# Fitting a nanobody to a helical face of a bacteriocin immunity protein

A surface that mixes charged and nonpolar side chains poses a double problem: a partner must cover the hydrocarbon while compensating any polar groups that it strips of water. The target here, a bacteriocin immunity protein from Lactobacillus, presented such a surface, formed mostly by helices.

Target sequence: MFFNKKENEAEEAFKKQLETVANDPAVKANAALSNLIEAAVKKVEKSESIRSIASNLDTQLRSNFAENELPKAVISLQLDLARYSAVGANGVVLK

Starting nanobody sequence: QVQLQESGGGLVQAGGSLRLSCAASGNISSFYLMGWYRQAPGKEREFVAAIFRGGSTYYADSVKGRFTISRDNAKNTVYLQMNSLKPEDTAVYYCASASKGYWGQGTQVTVSS

Predicted complex (target, then binder):
């Protein structure tokens, strides 16, 4: 797999974002939700595709949780996942 | 492919109001969760508000009580009513959806003191 500086920066930024969400008290209080976020962290650590991780996590959140079960931190993440699914690493690092 | 079109930005004096619109095209899955982010020059993107298809709403603390997000499900359109605007609300506002799609191009909101 070809790496570049931009892809590495995107992976680190995405991992940090996911870890911040995982540490949110409302997320920690929900084991199913916490497990999904931590699984995504592990996939980033293994350098799996950001597009794939974002798409899978979004699908799992939509499939497993009702609208009013999701903490604000997860809702903000879920909006970002749509962008990451569409444009990959560029969606994470472009400011 | 989902397309998002923001409108309603402009220049307004502090204390004024604006209403932003975001029209979504494409399939229904892009409408499940929609929201607004904003970004001022040199600052990180900030979450503003989100609304689910079922009507549940969420707001950043900095806008709660002043901004109202709503949607017209028949038109796949989301609105952001912004009242009591402050200079610190100055930013480009982006519409987003939680489906495979794109951020919109953004609409500039400028609040003069």
């Amino acid at each position: 797999m070809f790496f570049n500086k931009k892809e590495n920066e995107a992976e680190e930024a995405f991992k940090k974002q996911l870890e911040t969400v995982a540490n949110d008290p409302a997320v920690k209080a929900n084991a199913a939700l916490s497990n999904l976020i931590e699984a995504a962290v592990k996939k980033v650590e293994k350098s799996e595709s950001i597009r794939s991780i974002a798409s899978n996590l979004d699908t799992q959140l939509r499939s497993n949780f009702a609208e009013n079960e999701l903490p604000k931190a997860v809702i903000s993440l879920q909006l970002d996942l749509a962008r990451y699914s569409a444009v990959g690493a560029n969606g994470v690092v472009l400011k | 492919q989902v397309q998002l079109q923001e409108s309603g930005g402009g220049l307004v004096q502090a204390g004024g109001s604006l209403r932003l619109s975001c029209a979504a095209s494409g399939n229904i899955s892009s409408f499940y969760l929609m929201g607004w982010y904003r970004q001022a020059p040199g600052k990180e993107r900030e979450f503003v508000a989100a609304i689910f298809r079922g009507g549940s709403t969420y707001y950043a603390d900095s806008v709660k009580g002043r901004f109202t997000i709503s949607r017209d499900n028949a038109k796949n359109t989301v609105y952001l009513q912004m009242n009591s605007l402050k200079p610190e609300d100055t930013a480009v506002y982006y519409c987003a959806s939680a489906s495979k799609g794109y951020w919109g191009q953004g609409t500039q909101v400028t609040v003069s003191s």

All structures and binding changes were computed predictions, not laboratory measurements. Residues are numbered sequentially along each chain, without an antibody numbering scheme.

The target's nonpolar Ile75 and Leu79 lay among its charged Arg62, Glu67, Lys72, Asp80 and Arg83. The starting nanobody met them with both framework residues and complementarity-determining regions (CDRs). Each candidate was made from the best design so far and compared with it.

## 1. L33Y

In CDR1, L33Y replaced a leucine that packed against the target's Ile75, Gln78 and Leu79. The mutation was predicted to be harmful and was discarded. No reliable binding pose emerged, but the larger, hydroxyl-bearing ring may have fitted this mostly nonpolar patch poorly.

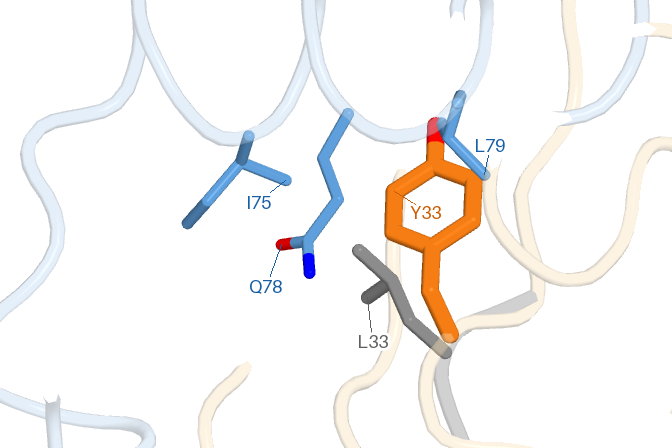
L33Y, laid onto the earlier design's pose, with the old side chain gray, the new one orange, and target Ile75, Gln78 and Leu79 blue. Each close-up shows one of several predicted models, with close polar atoms joined by dashes; the discussion ignores those that don't recur across predictions.

## 2. S56K and Y59G

S56K and Y59G altered two CDR2 residues that only grazed the target, at Glu67 and Lys72 respectively. The pair was predicted to be harmless but no improvement, so the starting design stayed. Lys56 brushed target Asn68, the Gly59 backbone hydrogen-bonded to target Lys72, and binder Gln39 met target Lys95. Additional contacts evidently did not guarantee a predicted gain.

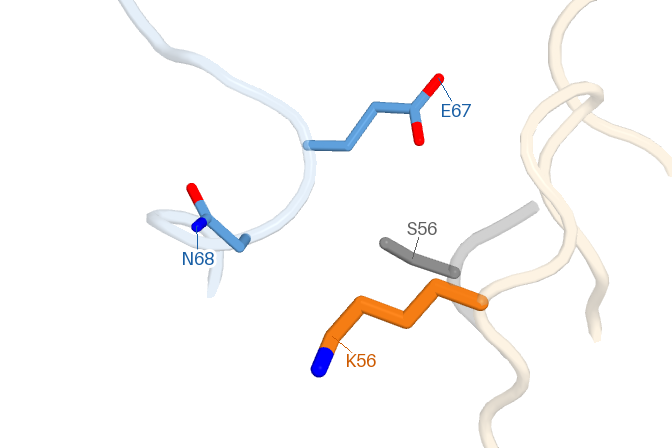
S56K beside target Glu67 and Asn68.

## 3. Y58W

Y58W enlarged a CDR2 tyrosine that lay against target Ile75 and hydrogen-bonded to the backbone of target Glu67. The prediction was neutral, and the mutation was not kept. Trp58 lost the hydrogen bond but packed against both Lys72 and Ile75 of the target, perhaps an even exchange.

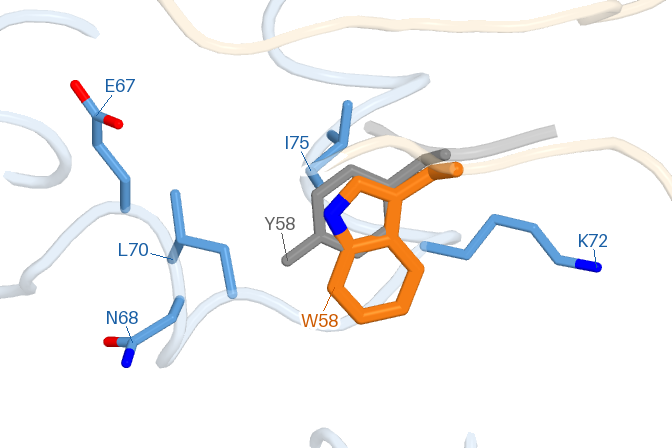
Y58W with target Glu67, Asn68, Leu70, Lys72 and Ile75.

## 4. L33A

L33A shortened the CDR1 leucine that covered target Ile75, Gln78 and Leu79. This candidate was set aside, its mutation predicted to be harmful. The nanobody could not be placed with confidence. Since both a larger and a smaller residue had fared worse, leucine's size and shape probably mattered.

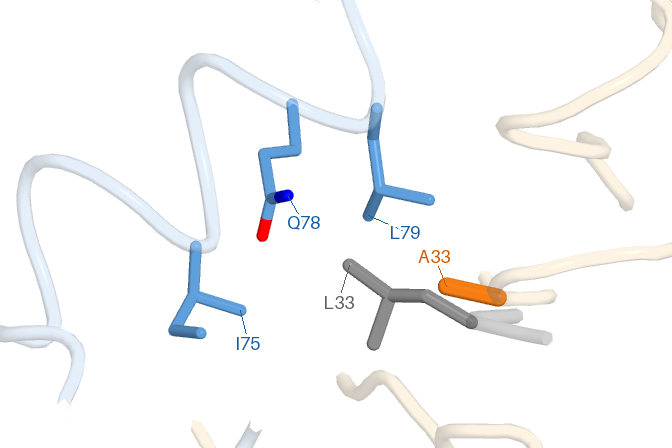
L33A facing target Ile75, Gln78 and Leu79.

## 5. Y58V and S99G

Y58V removed the CDR2 ring that contacted target Ile75 and the Glu67 backbone, while S99G removed a CDR3 side chain that skimmed target Ala82. Together they were predicted to be helpful, and both were carried forward. Val58 packed against target Lys72 and Ile75, and Gly99 remained near Ala82. The tyrosine's hydrogen bond appeared dispensable, although neither mutation could be credited alone.

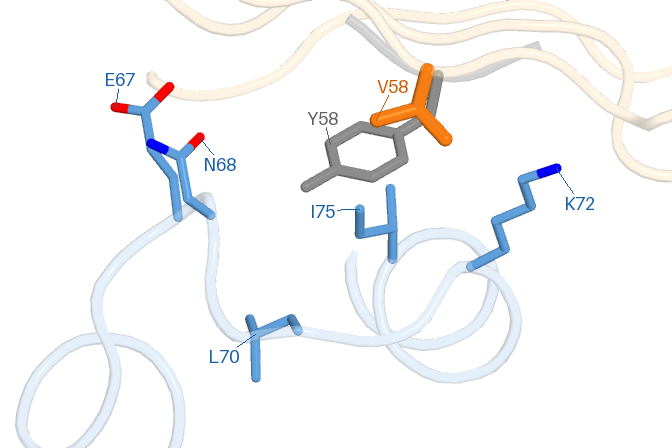
Y58V among target Glu67, Asn68, Leu70, Lys72 and Ile75.

## 6. L33Y

L33Y was made in the updated design, where the CDR1 leucine rested on target Ile75 and Leu79. Here it was predicted to be very harmful, and leucine was retained. The pose was again uncertain, suggesting that the changes at binder positions 58 and 99 had not made room for a ring.

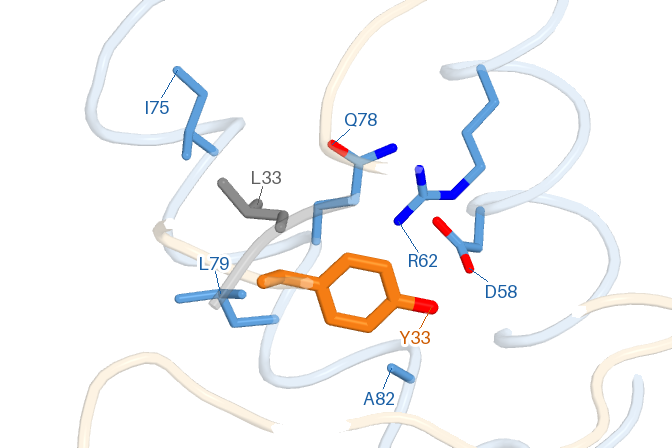
L33Y with target Asp58, Arg62, Ile75, Gln78, Leu79 and Ala82.

## 7. G99R

G99R placed a long, cationic side chain in CDR3, where glycine had made slight contact with target Ala82. Predicted to be harmful, it was dropped. There was no dependable pose to inspect, but crowding or repulsion from the target's arginines could have contributed.

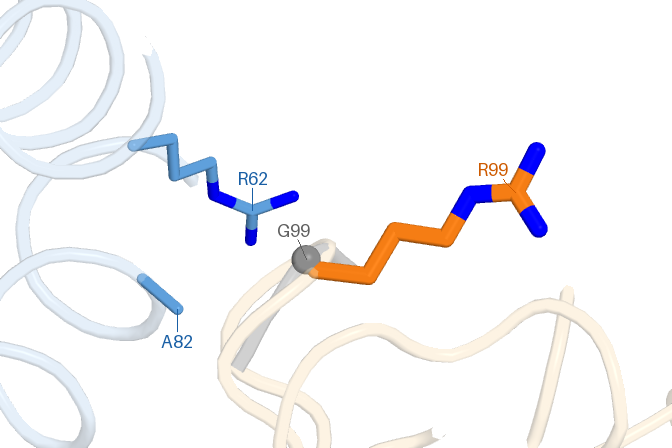
G99R with target Arg62 and Ala82.

## 8. G54S

G54S added a small hydroxyl-bearing side chain to a CDR2 position that by then had no consistent target contact. The mutation was predicted to be helpful and joined the best design so far. Ser54 hydrogen-bonded to target Glu67, while framework Tyr37 lost its contacts with target Ser76, Leu79 and Asp80. A hydroxyl is a good partner for a carboxylate, and the new bond plausibly outweighed those losses.

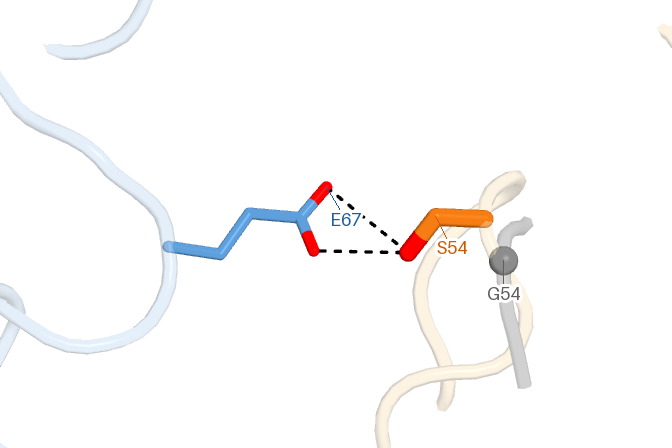
G54S beside target Glu67.

## 9. F52Y

F52Y added a hydroxyl to the CDR2 ring that lay against target Glu67 and Ile75. The predicted effect was harmful, so phenylalanine stayed. Tyr52 still touched Glu67 and hydrogen-bonded to its backbone, but no longer packed against Ile75. Binder Tyr32 and Tyr37 gained hydrogen bonds to target Asp58 and Ser76 respectively. The lost nonpolar contact may have been worth more than these polar gains.

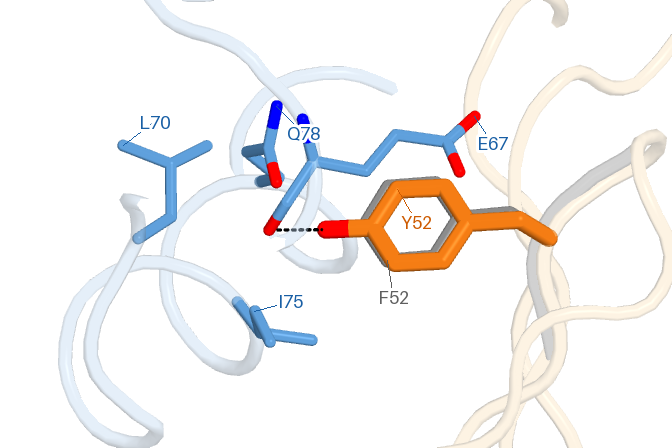
F52Y with target Glu67, Leu70, Ile75 and Gln78.

## 10. A98L and Y102I

In CDR3, A98L enlarged an alanine that grazed target Ala82, and Y102I replaced a tyrosine with no persistent target contact. The combination was predicted to be very harmful and was rejected. No trustworthy arrangement of the complex was found. Leucine may have crowded the target helix, or losing the tyrosine may have disturbed the loop.

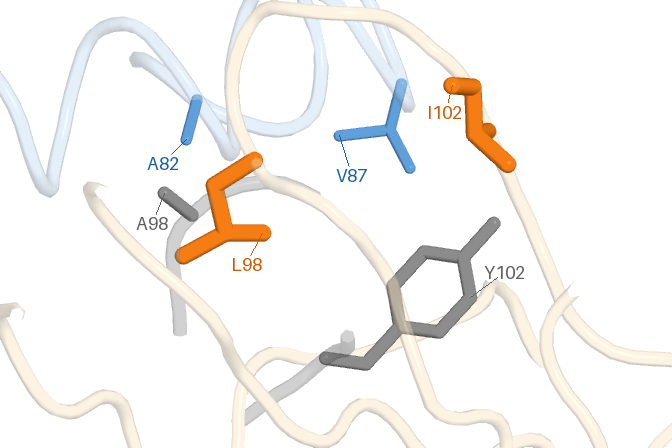
A98L and Y102I with target Ala82 and Val87.

## 11. V58A and S97T

V58A trimmed the CDR2 valine touching target Lys72 and Ile75, and S97T added a methyl group to a CDR3 serine near target Leu79 and Ala82. Both were adopted, as the pair was predicted to be helpful.

Ala58 kept the Ile75 contact, and Thr97 still touched only lightly. Binder Tyr32 gained a hydrogen bond to target Asp58, and binder Tyr37 regained contact with target Ser76 and Leu79. Meanwhile binder Phe47 left target Ile75, and the binder's Tyr59 backbone lost its bond to target Lys72. These scattered changes suggested a resettling of the interface, attributable to neither mutation alone.

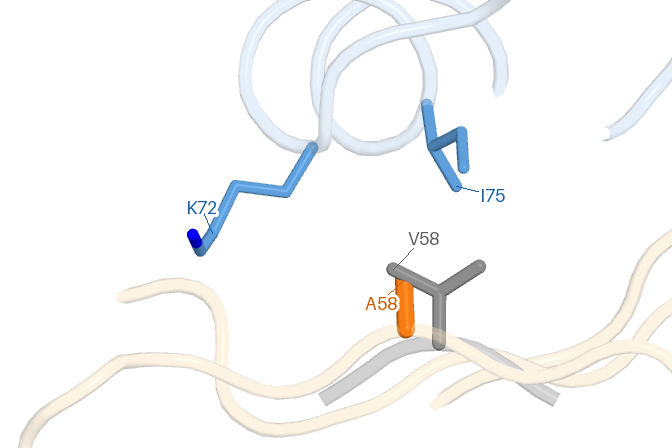
V58A beside target Lys72 and Ile75.

## 12. S54W and G101Y

S54W replaced the CDR2 serine hydrogen-bonded to target Glu67, while G101Y added a ring in CDR3, where glycine brushed target Ala82 and Arg83. The pair was predicted to be strongly harmful and went no further. Trp54 leaned on Glu67 without the hydrogen bond, and Tyr101 scarcely reached target Arg83 and Ala86. Losing that bond was a plausible cause, though the loss of glycine's flexibility might also have counted.

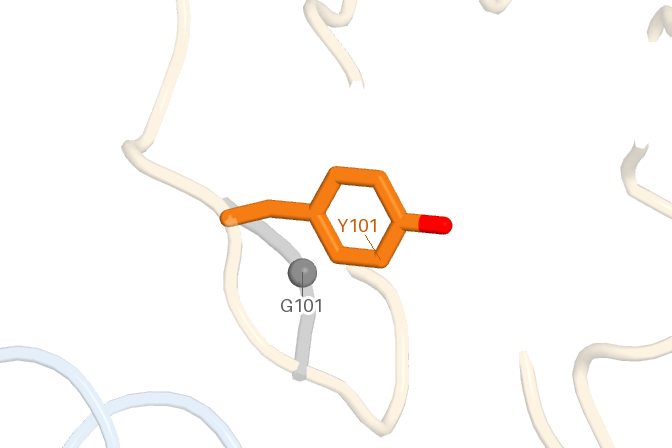
G101Y, with no target residue close enough to be drawn.

## 13. Y32F and S56A

This candidate lost two hydroxyls. Y32F altered the CDR1 tyrosine that hydrogen-bonded to target Asp58 and packed against target Arg62, and S56A altered a CDR2 serine that grazed target Glu67. The mutations were predicted to be very harmful and were discarded. The pose was unresolved. Phenylalanine's inability to donate a hydrogen bond to Asp58 offered an explanation, but S56A could not be excluded.

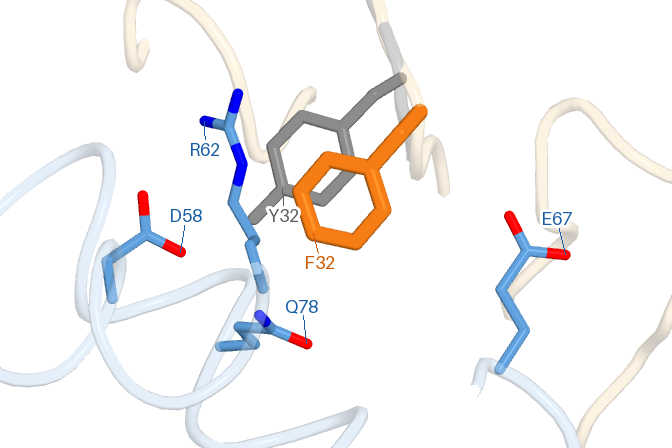
Y32F with target Asp58, Arg62, Glu67 and Gln78.

## 14. Y32W and L33V

Y32W and L33V changed neighbors in CDR1: the tyrosine engaging target Asp58 and Arg62, and the leucine covering target Ile75, Gln78 and Leu79. A strongly harmful effect was predicted, and neither was kept. No convincing placement was obtained. Tryptophan lacks the hydroxyl and valine has less reach than leucine, so either could have spoiled the fit.

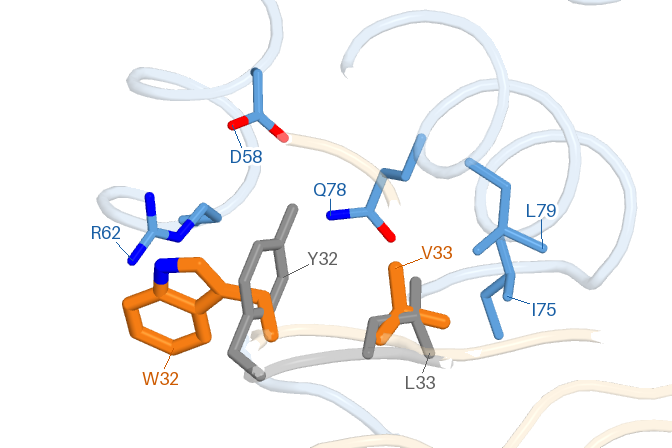
Y32W and L33V, laid onto the earlier design's pose, with target Asp58, Arg62, Ile75, Gln78 and Leu79.

## 15. A98G

A98G removed a CDR3 methyl group that packed against target Leu79. The removal was predicted to be helpful and was carried forward. Gly98 only skimmed target Leu79 and Ala82. Binder Tyr32 gained packing against target Gln78, whereas binder Tyr37 lost its contacts with target Ser76, Leu79 and Asp80. The local contacts did not explain the gain, though a smaller, more flexible residue may have let CDR1 settle better.

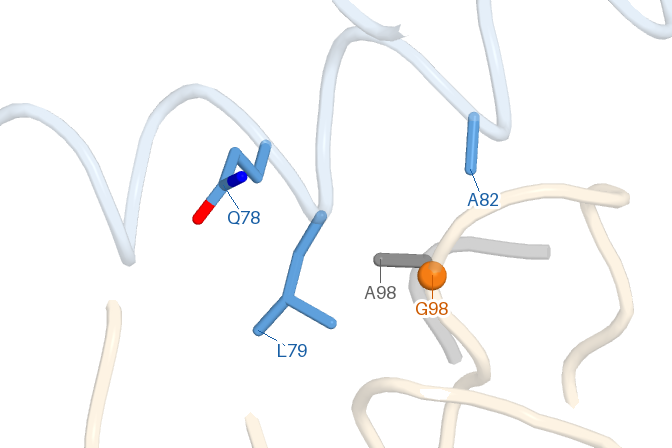
A98G near target Gln78, Leu79 and Ala82.

## 16. L33I and G99N

L33I moved the branch point of the CDR1 leucine resting on target Ile75 and Leu79. G99N added an amide in CDR3, where glycine lightly touched target Asp58, Ala82 and Ser85. Together they were predicted to be very harmful and were rejected.

Ile33 kept only Leu79, and Asn99 grazed Ala82. Binder Tyr32 lost its hydrogen bonds to target Asp58 and Gln78 and its packing against the latter, although binder Ser56 gained a bond to target Glu67. Either mutation might have unseated CDR1.

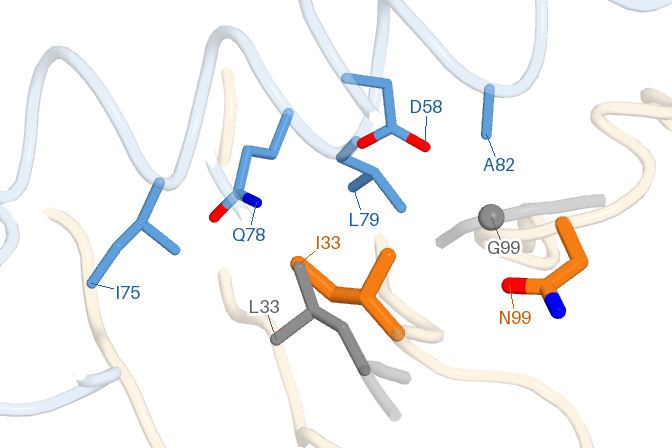
L33I and G99N with target Asp58, Ile75, Gln78, Leu79 and Ala82.

## 17. F52G and T97S

F52G deleted the CDR2 ring lying against target Glu67 and Ile75, while T97S restored serine in CDR3, where threonine brushed target Leu79 and Ala82. The pair, predicted to be very harmful, was not adopted. Gly52 hardly reached Glu67, and Ser97 kept the same light contacts. Binder Tyr32 lost target Gln78, while binder Tyr37 gained target Leu79 and Asp80. Binder Arg53 moved clear of target Arg62 and bonded to Glu67 through its backbone. As with F52Y, uncovering Ile75 was a likely cost, although this candidate did not isolate it.

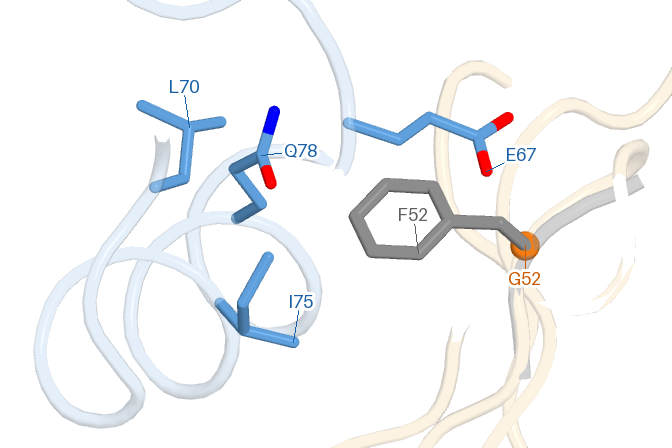
F52G with target Glu67, Leu70, Ile75 and Gln78.

## The resulting design

Candidate 15 was the best overall, carrying G54S, Y58A, S97T, A98G and S99G relative to the start. It was predicted to be far better than the starting nanobody, with a confidently modelled interface.

Final sequence: QVQLQESGGGLVQAGGSLRLSCAASGNISSFYLMGWYRQAPGKEREFVAAIFRSGSTAYADSVKGRFTISRDNAKNTVYLQMNSLKPEDTAVYYCATGGKGYWGQGTQVTVSS

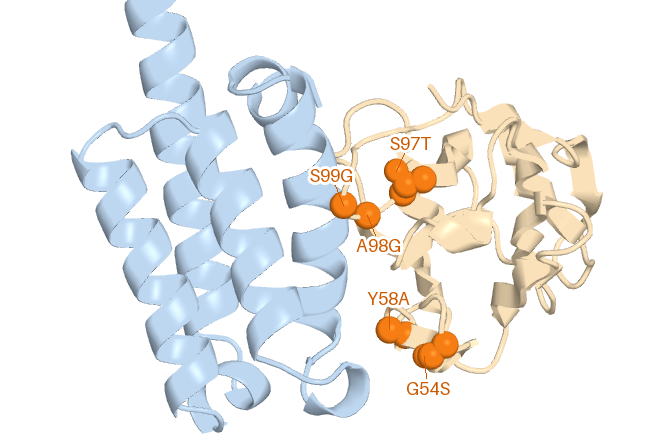
The whole final complex, with the target pale blue, the binder pale orange, and side chains that differ from the start as orange spheres.

## What the target asked of a binder

The predictions favored closely fitted nonpolar cover for target Ile75 and Leu79. Binder Leu33 spanned both, Phe52 and Ala58 met Ile75, and Phe47 met Leu79. Every candidate that replaced Leu33 or Phe52 fared worse, even when the replacement was chemically similar.

Around this patch, the favored design used hydroxyls: binder Tyr32 hydrogen-bonded to target Asp58 and Gln78, and binder Ser54 to target Glu67. In the framework, Arg45 and Asp61 formed salt bridges with target Asp80 and Lys72 respectively, and Trp103 covered target Arg83 and Val87. Like Phe47, these framework residues were never varied, so their importance remained untested.

Elsewhere the predictions leaned toward small binder residues: glycine at 98 and, on the evidence of paired mutations, alanine at 58 and glycine at 99, alongside threonine at 97. They argued against reshaping Leu33 or trading the packing of Phe52 for hydrogen bonds, against arginine at 99, and, less conclusively, against replacing Tyr32 or adding bulk at 54, 98 or 101.